Student: What surface does this nanobody cover on its target, an S24 family peptidase from Paraburkholderia?

The target sequence is MTERYLSFPMPNNDMRPRIKAGEAVIYDTQGGAEPGDDVVIELVDGGFIVRELIARTDDGFRLKSYAPSAVGALPTARVAAVYPVVARARPAFMKEIEANQGVQS

The starting design is EVQLVESGGGLVQAGGSLRLFCAASGFTFSNYLMAWLRQAPGKRREWVALINTRGETAYADSVKDRFTISRDNAKNTVSLQMNSLKPEDTAIYFCARLVRLNADLWGQGTQVTVSS

Co-folded model of the target and the binder:
């Protein structure tokens, strides 16, 4: 997997109104996330969550959701990767990305 | 040969408008997702706008409601209408052809400078 930008449909409304369930979340797998970015967090168990990055700490990350509005901590040991979100797209855009990616025509 | 050539950049006052154009040649333009990217000095290159083969669009939050990407498959062009320009929009703007979500071709870029 050498692609820099990936996408997936937002699974819930935790980041509403910033990101609505079903929207494509487009993220940069080679970019560095900074405080203030919305981020995709890849968990060591293979799950993904989307939050706002508030801070990196010595032993983890402080992360914010919006619905409900809450700040929590996630230990470094639980995190495989953190990627910045760079764009959002309607669900229909997502379907075409999957259908047309890398296909000749 | 396969290429993308951007044009339409320039100097514009804050609050003003500018329209960028991208001419594509050497490939079946209508089959590709297209994008505008930008890079300011000392900053990471960032996506500005995307348009798929069906004309559906996506925008970075920083430009939503101010910029409009469009394509004309008959003329093999992608355009970016930029309204309500701000000094932070100052950057080199690149037209890009995407495979999946990743650029495999882009042009030389066109400079946009927003003074205020």
């Amino acid at each position: 997997m050498t692609e820099r930008y990936l996408s997936f449909p937002m699974p819930n409304n935790d980041m509403r109104p910033r990101i609505k369930a079903g929207e494509a979340v487009i993220y940069d797998t080679q970019g560095g996330a900074e405080p203030g970015d919305d981020v995709v967090i890849e968990l060591v168990d293979g799950g993904f969550i989307v939050r706002e990055l508030i801070a990196r700490t010595d032993d983890g990350f402080r992360l914010k959701s919006y619905a409900p509005s809450a700040v929590g901590a996630l230990p470094t040991a639980r995190v495989a990767a953190v990627y910045p979100v760079v764009a959002r797209a309607r669900p229909a855009f997502m379907k075409e990305i999957e259908a047309n990616q890398g296909v000749q025509s | 040969e396969v290429q993308l050539v951007e044009s339409g950049g320039g100097l514009v006052q804050a609050g003003g408008s500018l329209r960028l154009f991208c001419a594509a040649s050497g490939f079946t333009f209508s089959n590709y997702l297209m994008a505008w990217l930008r890079q300011a000095p000392g900053k990471r290159r960032e996506w500005v706008a995307l348009i798929n083969t069906r004309g559906e669009t996506a925008y970075a939050d920083s430009v939503k409601d101010r910029f409009t990407i469009s394509r004309d498959n008959a003329k093999n062009t992608v355009s970016l209408q930029m309204n309500s320009l701000k000094p932070e929009d100052t950057a080199i703007y690149f037209c890009a052809r995407l495979v999946r979500l990743n650029a495999d071709l882009w042009g030389q870029g066109t400079q946009v400078t927003v003074s205020s």

Tutor: It covers the target's N-terminal stretch around Tyr5, nearby strands, and a helix bearing Phe93, Glu96 and Ile97. Both chains are numbered sequentially, without an antibody scheme. All structures and outcomes here are computed predictions, not measurements.

Student: What happens with isoleucine in place of the binder's Asn52 and arginine in place of Leu101?

Tutor: The mutant is computed to be unfavorable, with no reliable placement. Originally, Asn52 in CDR2 hydrogen-bonds to target Glu96, while Leu101 in CDR3 rests against target Tyr5, Ile26 and Ile97. Charge may suit that greasy patch poorly, though either replacement could be responsible.

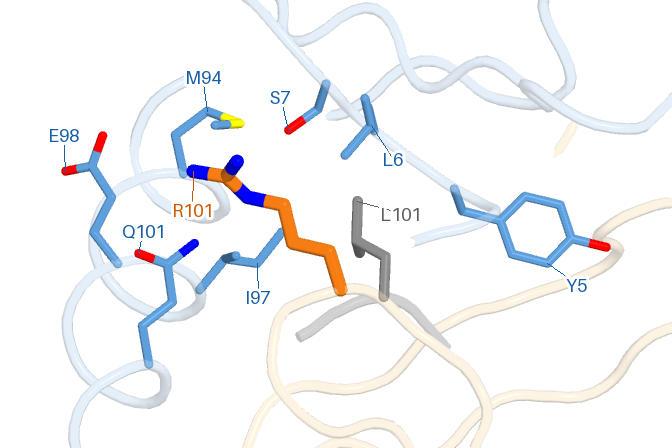
Arginine in place of Leu101 near Tyr5, Met94 and Ile97, with the old side chain gray, the new orange and target residues blue. In every panel, a dashed line is a polar contact in that particular model; some don't hold up in repeat predictions, and the text doesn't count them.

Student: What about aspartate in place of Asn31, phenylalanine in place of Leu50 and lysine in place of Asn52?

Tutor: That combination is computed to be unfavorable, and its position is uncertain. Asn31 in CDR1 has no consistent partner, but Leu50 and Asn52 both lie against target Phe93, where larger side chains may crowd the helix.

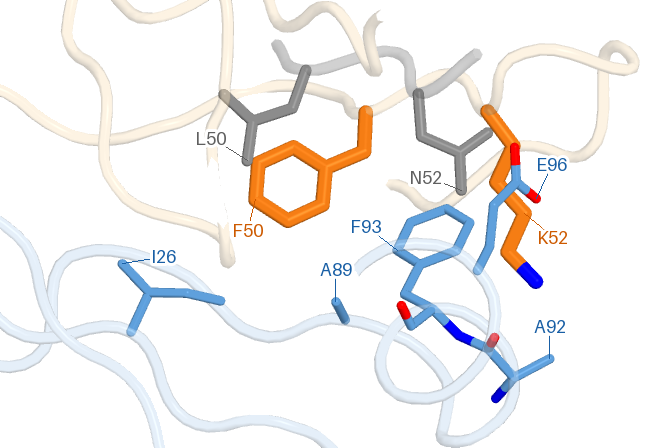
Lysine in place of Asn52 and phenylalanine in place of Leu50, with target Phe93 and Glu96.

Student: And tyrosine in place of Asn31, with glycine in place of Arg54?

Tutor: This is computed to be unfavorable, again without a dependable pose. Arg54 in CDR2 only grazes target Glu96 and Asn31 holds nothing steadily, so contacts don't explain it.

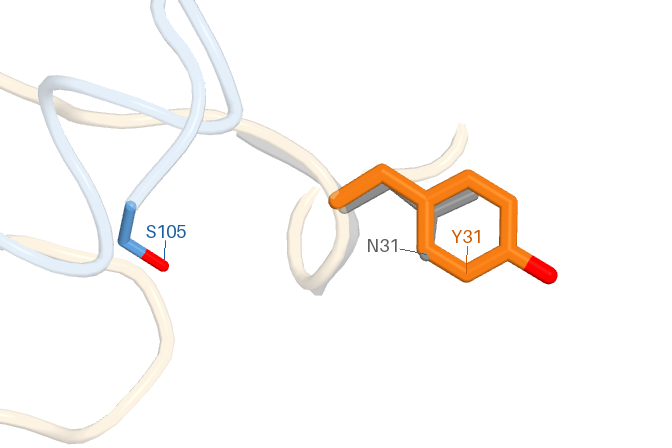
Tyrosine in place of Asn31, with target Ser105.

Student: How about leucine in place of Asn52 and alanine in place of Tyr59?

Tutor: The pair is computed to be roughly neutral, so the start remains the working design. Leucine still meets target Phe93 and Glu96 but cannot hydrogen-bond, and position 59 stays peripheral. A new salt bridge from binder Glu56 to target Arg90 may compensate.

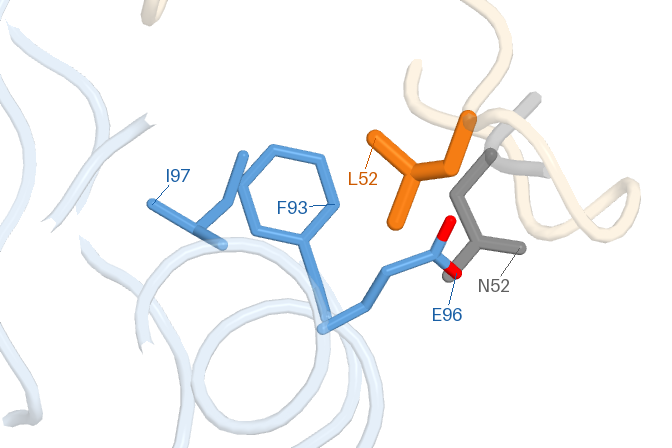
Leucine in place of Asn52, with target Phe93, Glu96 and Ile97.

Student: Suppose we put aspartate in place of Asn31 and methionine in place of Leu33?

Tutor: The result is computed to be unfavorable, with no trustworthy pose. Leu33 in CDR1 sits against target Phe93 and Ile97. Flexible methionine might fit less well, but the added charge could also matter.

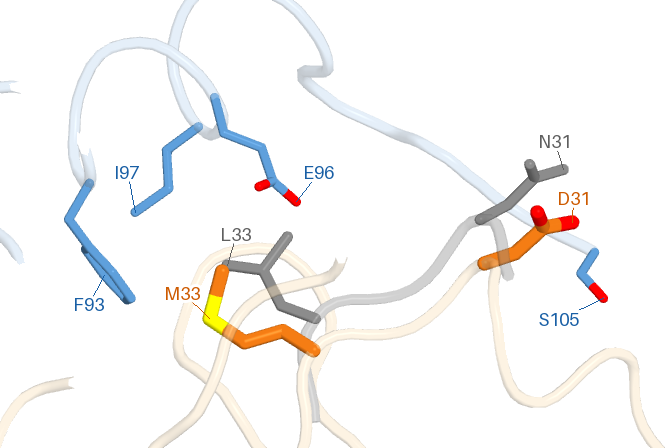
Methionine in place of Leu33 and aspartate in place of Asn31, with target Phe93, Ile97 and Ser105.

Student: What of serine in place of Asn52 and threonine in place of Tyr59?

Tutor: These are computed to be favorable and enter the working design. Serine keeps the contact with target Phe93 and the hydrogen bond to Glu96, while Thr59 merely brushes target Ala87. Binder Glu56 again pairs with Arg90. Having both polar links may explain the advantage over the leucine mutant.

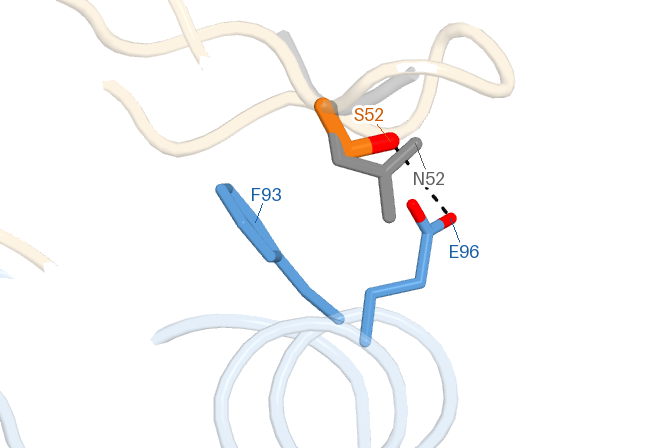
Serine in place of Asn52, with target Phe93 and Glu96.

Student: Now alanine in place of Leu33, serine in place of Ala58 and proline in place of Ala103?

Tutor: Together they are computed to be favorable, and all carry forward. Position 58 in CDR2 trades contact with target Phe93 for Ala89, and its new hydroxyl bonds to the backbone of Arg88. Pro103 in CDR3 reaches target Tyr5, which alanine never steadily does, while Ala33 gives up leucine's packing on the helix. Framework Arg44 also gains a salt bridge to target Asp37. No single replacement can take the credit.

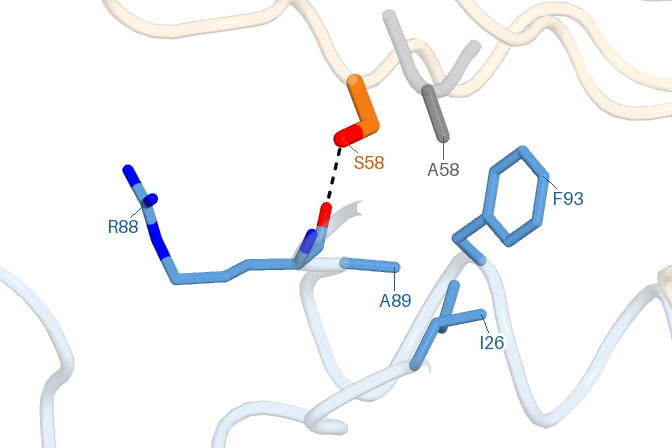
Serine in place of Ala58, with target Arg88, Ala89 and Phe93.

Student: How does valine in place of Ala33 fare, with lysine in place of Leu101?

Tutor: It is computed to be strongly unfavorable, despite new contacts. Valine presses against the helix, and binder Ser52 loses its bond to Glu96. Lysine forms salt bridges with target Glu3 and Glu98 but abandons leucine's partners, Ile26 and Met94. Those charge pairs apparently cannot repay the losses.

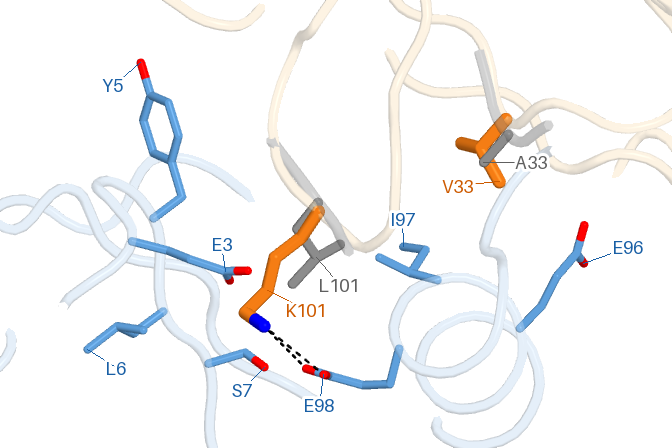
Lysine in place of Leu101 and valine in place of Ala33, with target Glu3, Glu96 and Glu98.

Student: And alanine in place of Ser58, with threonine in place of Asn102?

Tutor: This too is computed to be strongly unfavorable. Alanine has no hydroxyl for the target's Arg88 backbone. Asn102 bonds to the backbone of target Arg4 and Tyr5, whereas threonine only skims Glu3. Two separate anchors disappear, which probably explains the large drop.

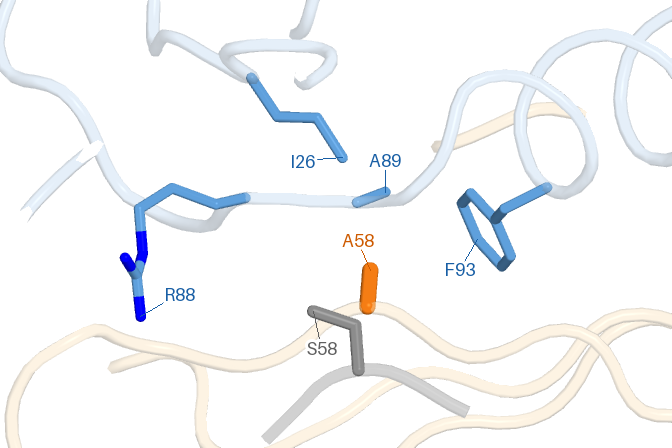
Alanine in place of Ser58, with target Arg88, Ala89 and Phe93.

Student: What about glutamate in place of Ser52 and serine in place of Arg54?

Tutor: The mutant is computed to be very unfavorable and cannot be placed reliably. In the working design, both residues touch and hydrogen-bond to target Glu96. Adding a negative charge beside it while removing a positive one plausibly causes repulsion.

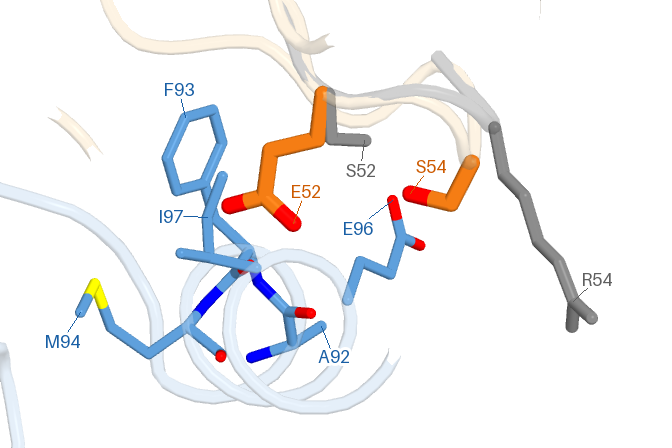
Glutamate in place of Ser52 and serine in place of Arg54, overlaid on the earlier pose near target Phe93 and Glu96.

Student: Then threonine in place of Leu101 and serine in place of Asn102?

Tutor: That is computed to be unfavorable. Threonine still reaches target Ile26 and Met94, though it is more polar. Serine keeps the backbone bond to Tyr5 but loses the one to Arg4, suggesting that asparagine's longer amide fits this stretch better.

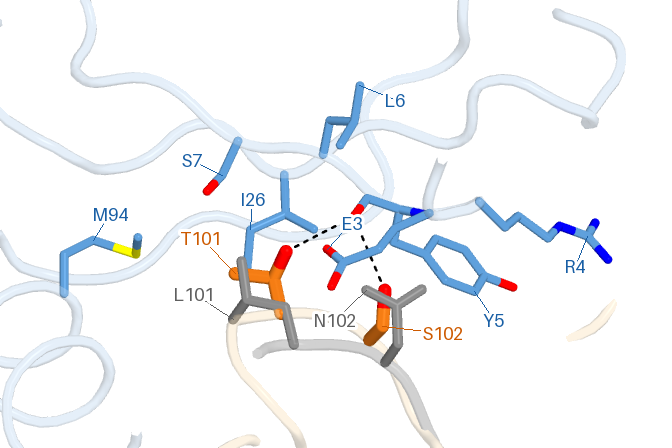
Threonine in place of Leu101 and serine in place of Asn102, with target Arg4, Tyr5, Ile26 and Met94.

Student: How about glutamine in place of Leu50 and threonine in place of Ser58?

Tutor: Those replacements are computed to be markedly unfavorable, leaving no credible pose. Glutamine would put a polar group where leucine covers target Phe93. Threonine retains a hydroxyl, but its extra methyl might hinder the approach to Arg88.

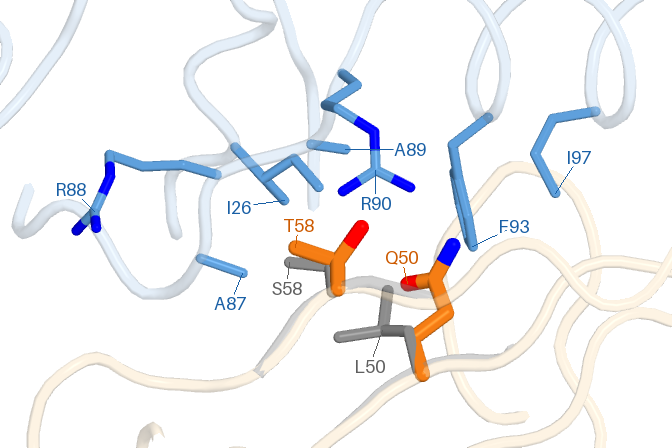
Glutamine in place of Leu50 and threonine in place of Ser58, overlaid on the earlier pose near target Arg88 and Phe93.

Student: What comes of tyrosine in place of Ile51 and lysine in place of Arg54?

Tutor: The change is computed to be favorable and joins the working design. Tyrosine, like isoleucine, hardly reaches target Phe93. Lysine stays against Glu96, though position 54 loses its backbone hydrogen bond. Binder Thr53 and Glu56 now bond to Glu96, and Leu101 adds contact with Ile97, so the benefit may be indirect.

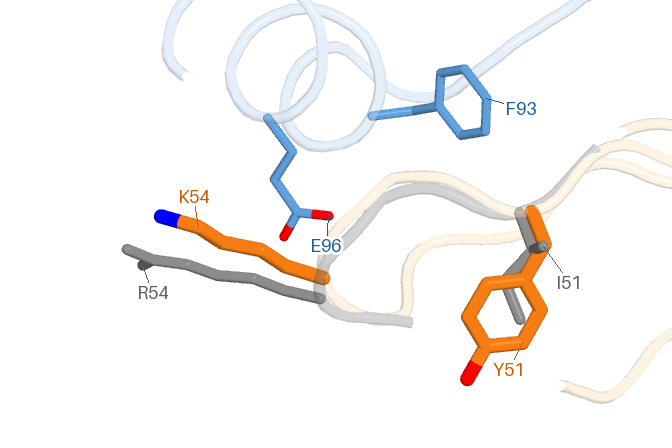
Lysine in place of Arg54 and tyrosine in place of Ile51, with target Phe93 and Glu96.

Student: And isoleucine in place of Tyr32, with arginine in place of Lys54?

Tutor: This pairing is computed to be unfavorable. Arginine lies against target Glu96 just as lysine does, while position 32 in CDR1 loses a faint touch on Gln101. Binder Leu101 slips off Ile97, which may contribute.

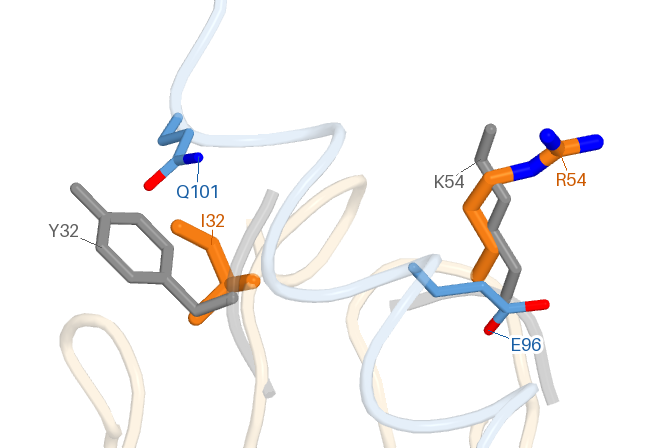
Arginine in place of Lys54 and isoleucine in place of Tyr32, with target Glu96 and Gln101.

Student: What about tryptophan in place of Tyr51 and valine in place of Ser58?

Tutor: The outcome is computed to be heavily unfavorable, and the binder shifts. Tryptophan finds no steady partner. Valine meets target Ala89 and Phe93 but cannot bond to the Arg88 backbone, a plausible part of the loss.

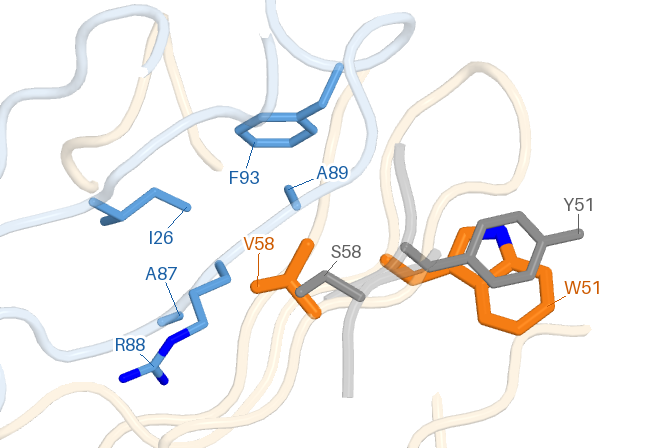
Valine in place of Ser58 and tryptophan in place of Tyr51, with target Arg88, Ala89 and Phe93.

Student: Suppose we have serine in place of Arg100 and valine in place of Leu101?

Tutor: The effect is computed to be about neutral, so the working design stands. Serine forfeits the salt bridge to target Glu3, although binder Asn102 gains a hydrogen bond there. Valine keeps target Ile26 and Met94 and swaps Ile97 for Tyr5, so a smaller hydrophobic residue seems tolerated.

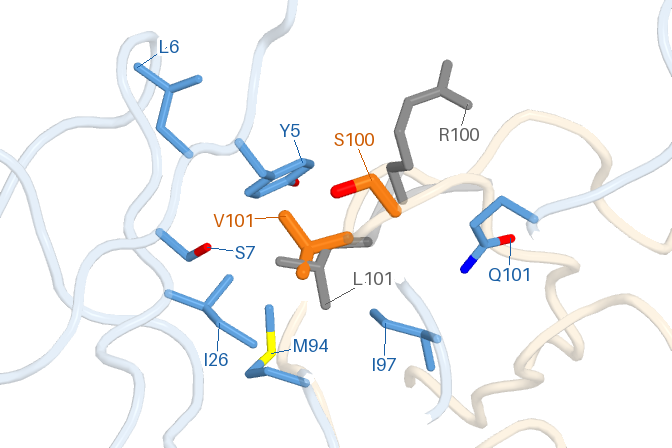
Valine in place of Leu101 and serine in place of Arg100, with target Tyr5, Ile26, Met94 and Ile97.

Student: And arginine in place of Tyr32, serine in place of Thr57 and lysine in place of Pro103?

Tutor: The mutant is computed to be strongly unfavorable, with its placement unresolved. Tyr32 and Thr57 make only glancing contacts, but Pro103 rests on target Tyr5. Losing that rigid ring may matter, as may the added charges.

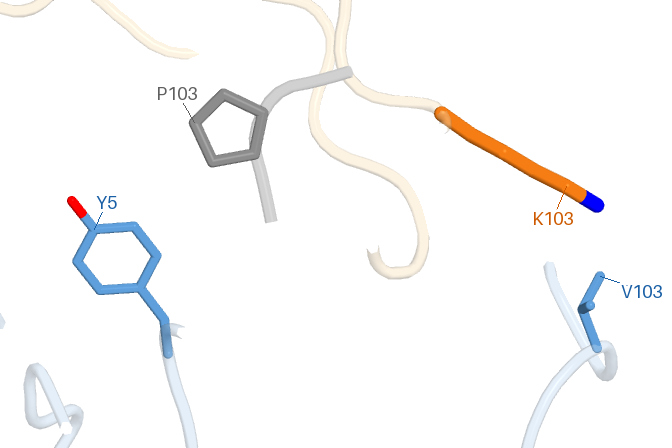
Lysine in place of Pro103, overlaid on the earlier pose with target Tyr5 and Val103.

Student: Which design is best overall?

Tutor: It is the one carrying Ala33, Tyr51, Ser52, Lys54, Ser58, Thr59 and Pro103, computed to be far more favorable than the start, with a confidently predicted interface.

Its sequence is EVQLVESGGGLVQAGGSLRLFCAASGFTFSNYAMAWLRQAPGKRREWVALYSTKGETSTADSVKDRFTISRDNAKNTVSLQMNSLKPEDTAIYFCARLVRLNPDLWGQGTQVTVSS

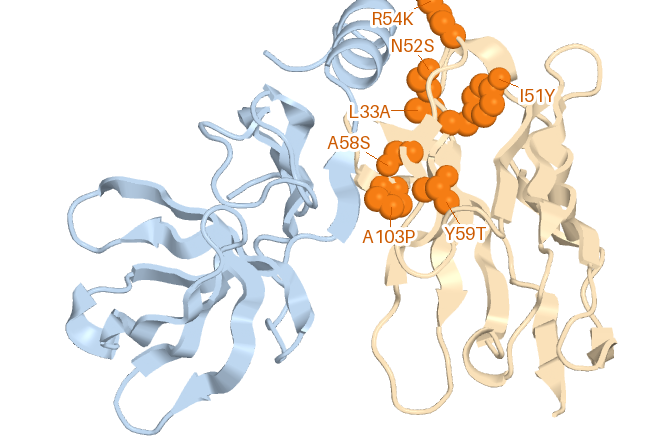
The whole final complex, target pale blue and binder pale orange, with side chains differing from the start as orange spheres.

Student: So what does this target want from a binder?

Tutor: Along the target's helix, the predictions favor leucine at binder position 50 against Phe93, with small, polar Ser52 and positive Lys54 beside Glu96. They favor Ser58 and Asn102 for bonding to the target's backbone, leucine or valine at 101 over Ile26 and Met94, and Pro103 against Tyr5. Around these, binder Arg44, Glu56 and Asp61 pair with target Asp37, Arg90 and Arg88.

They disfavor charge at 52 or 101, exchanging Ser58 for alanine, threonine or valine, and shortening Asn102. Because replacements always come in groups, each preference remains an inference.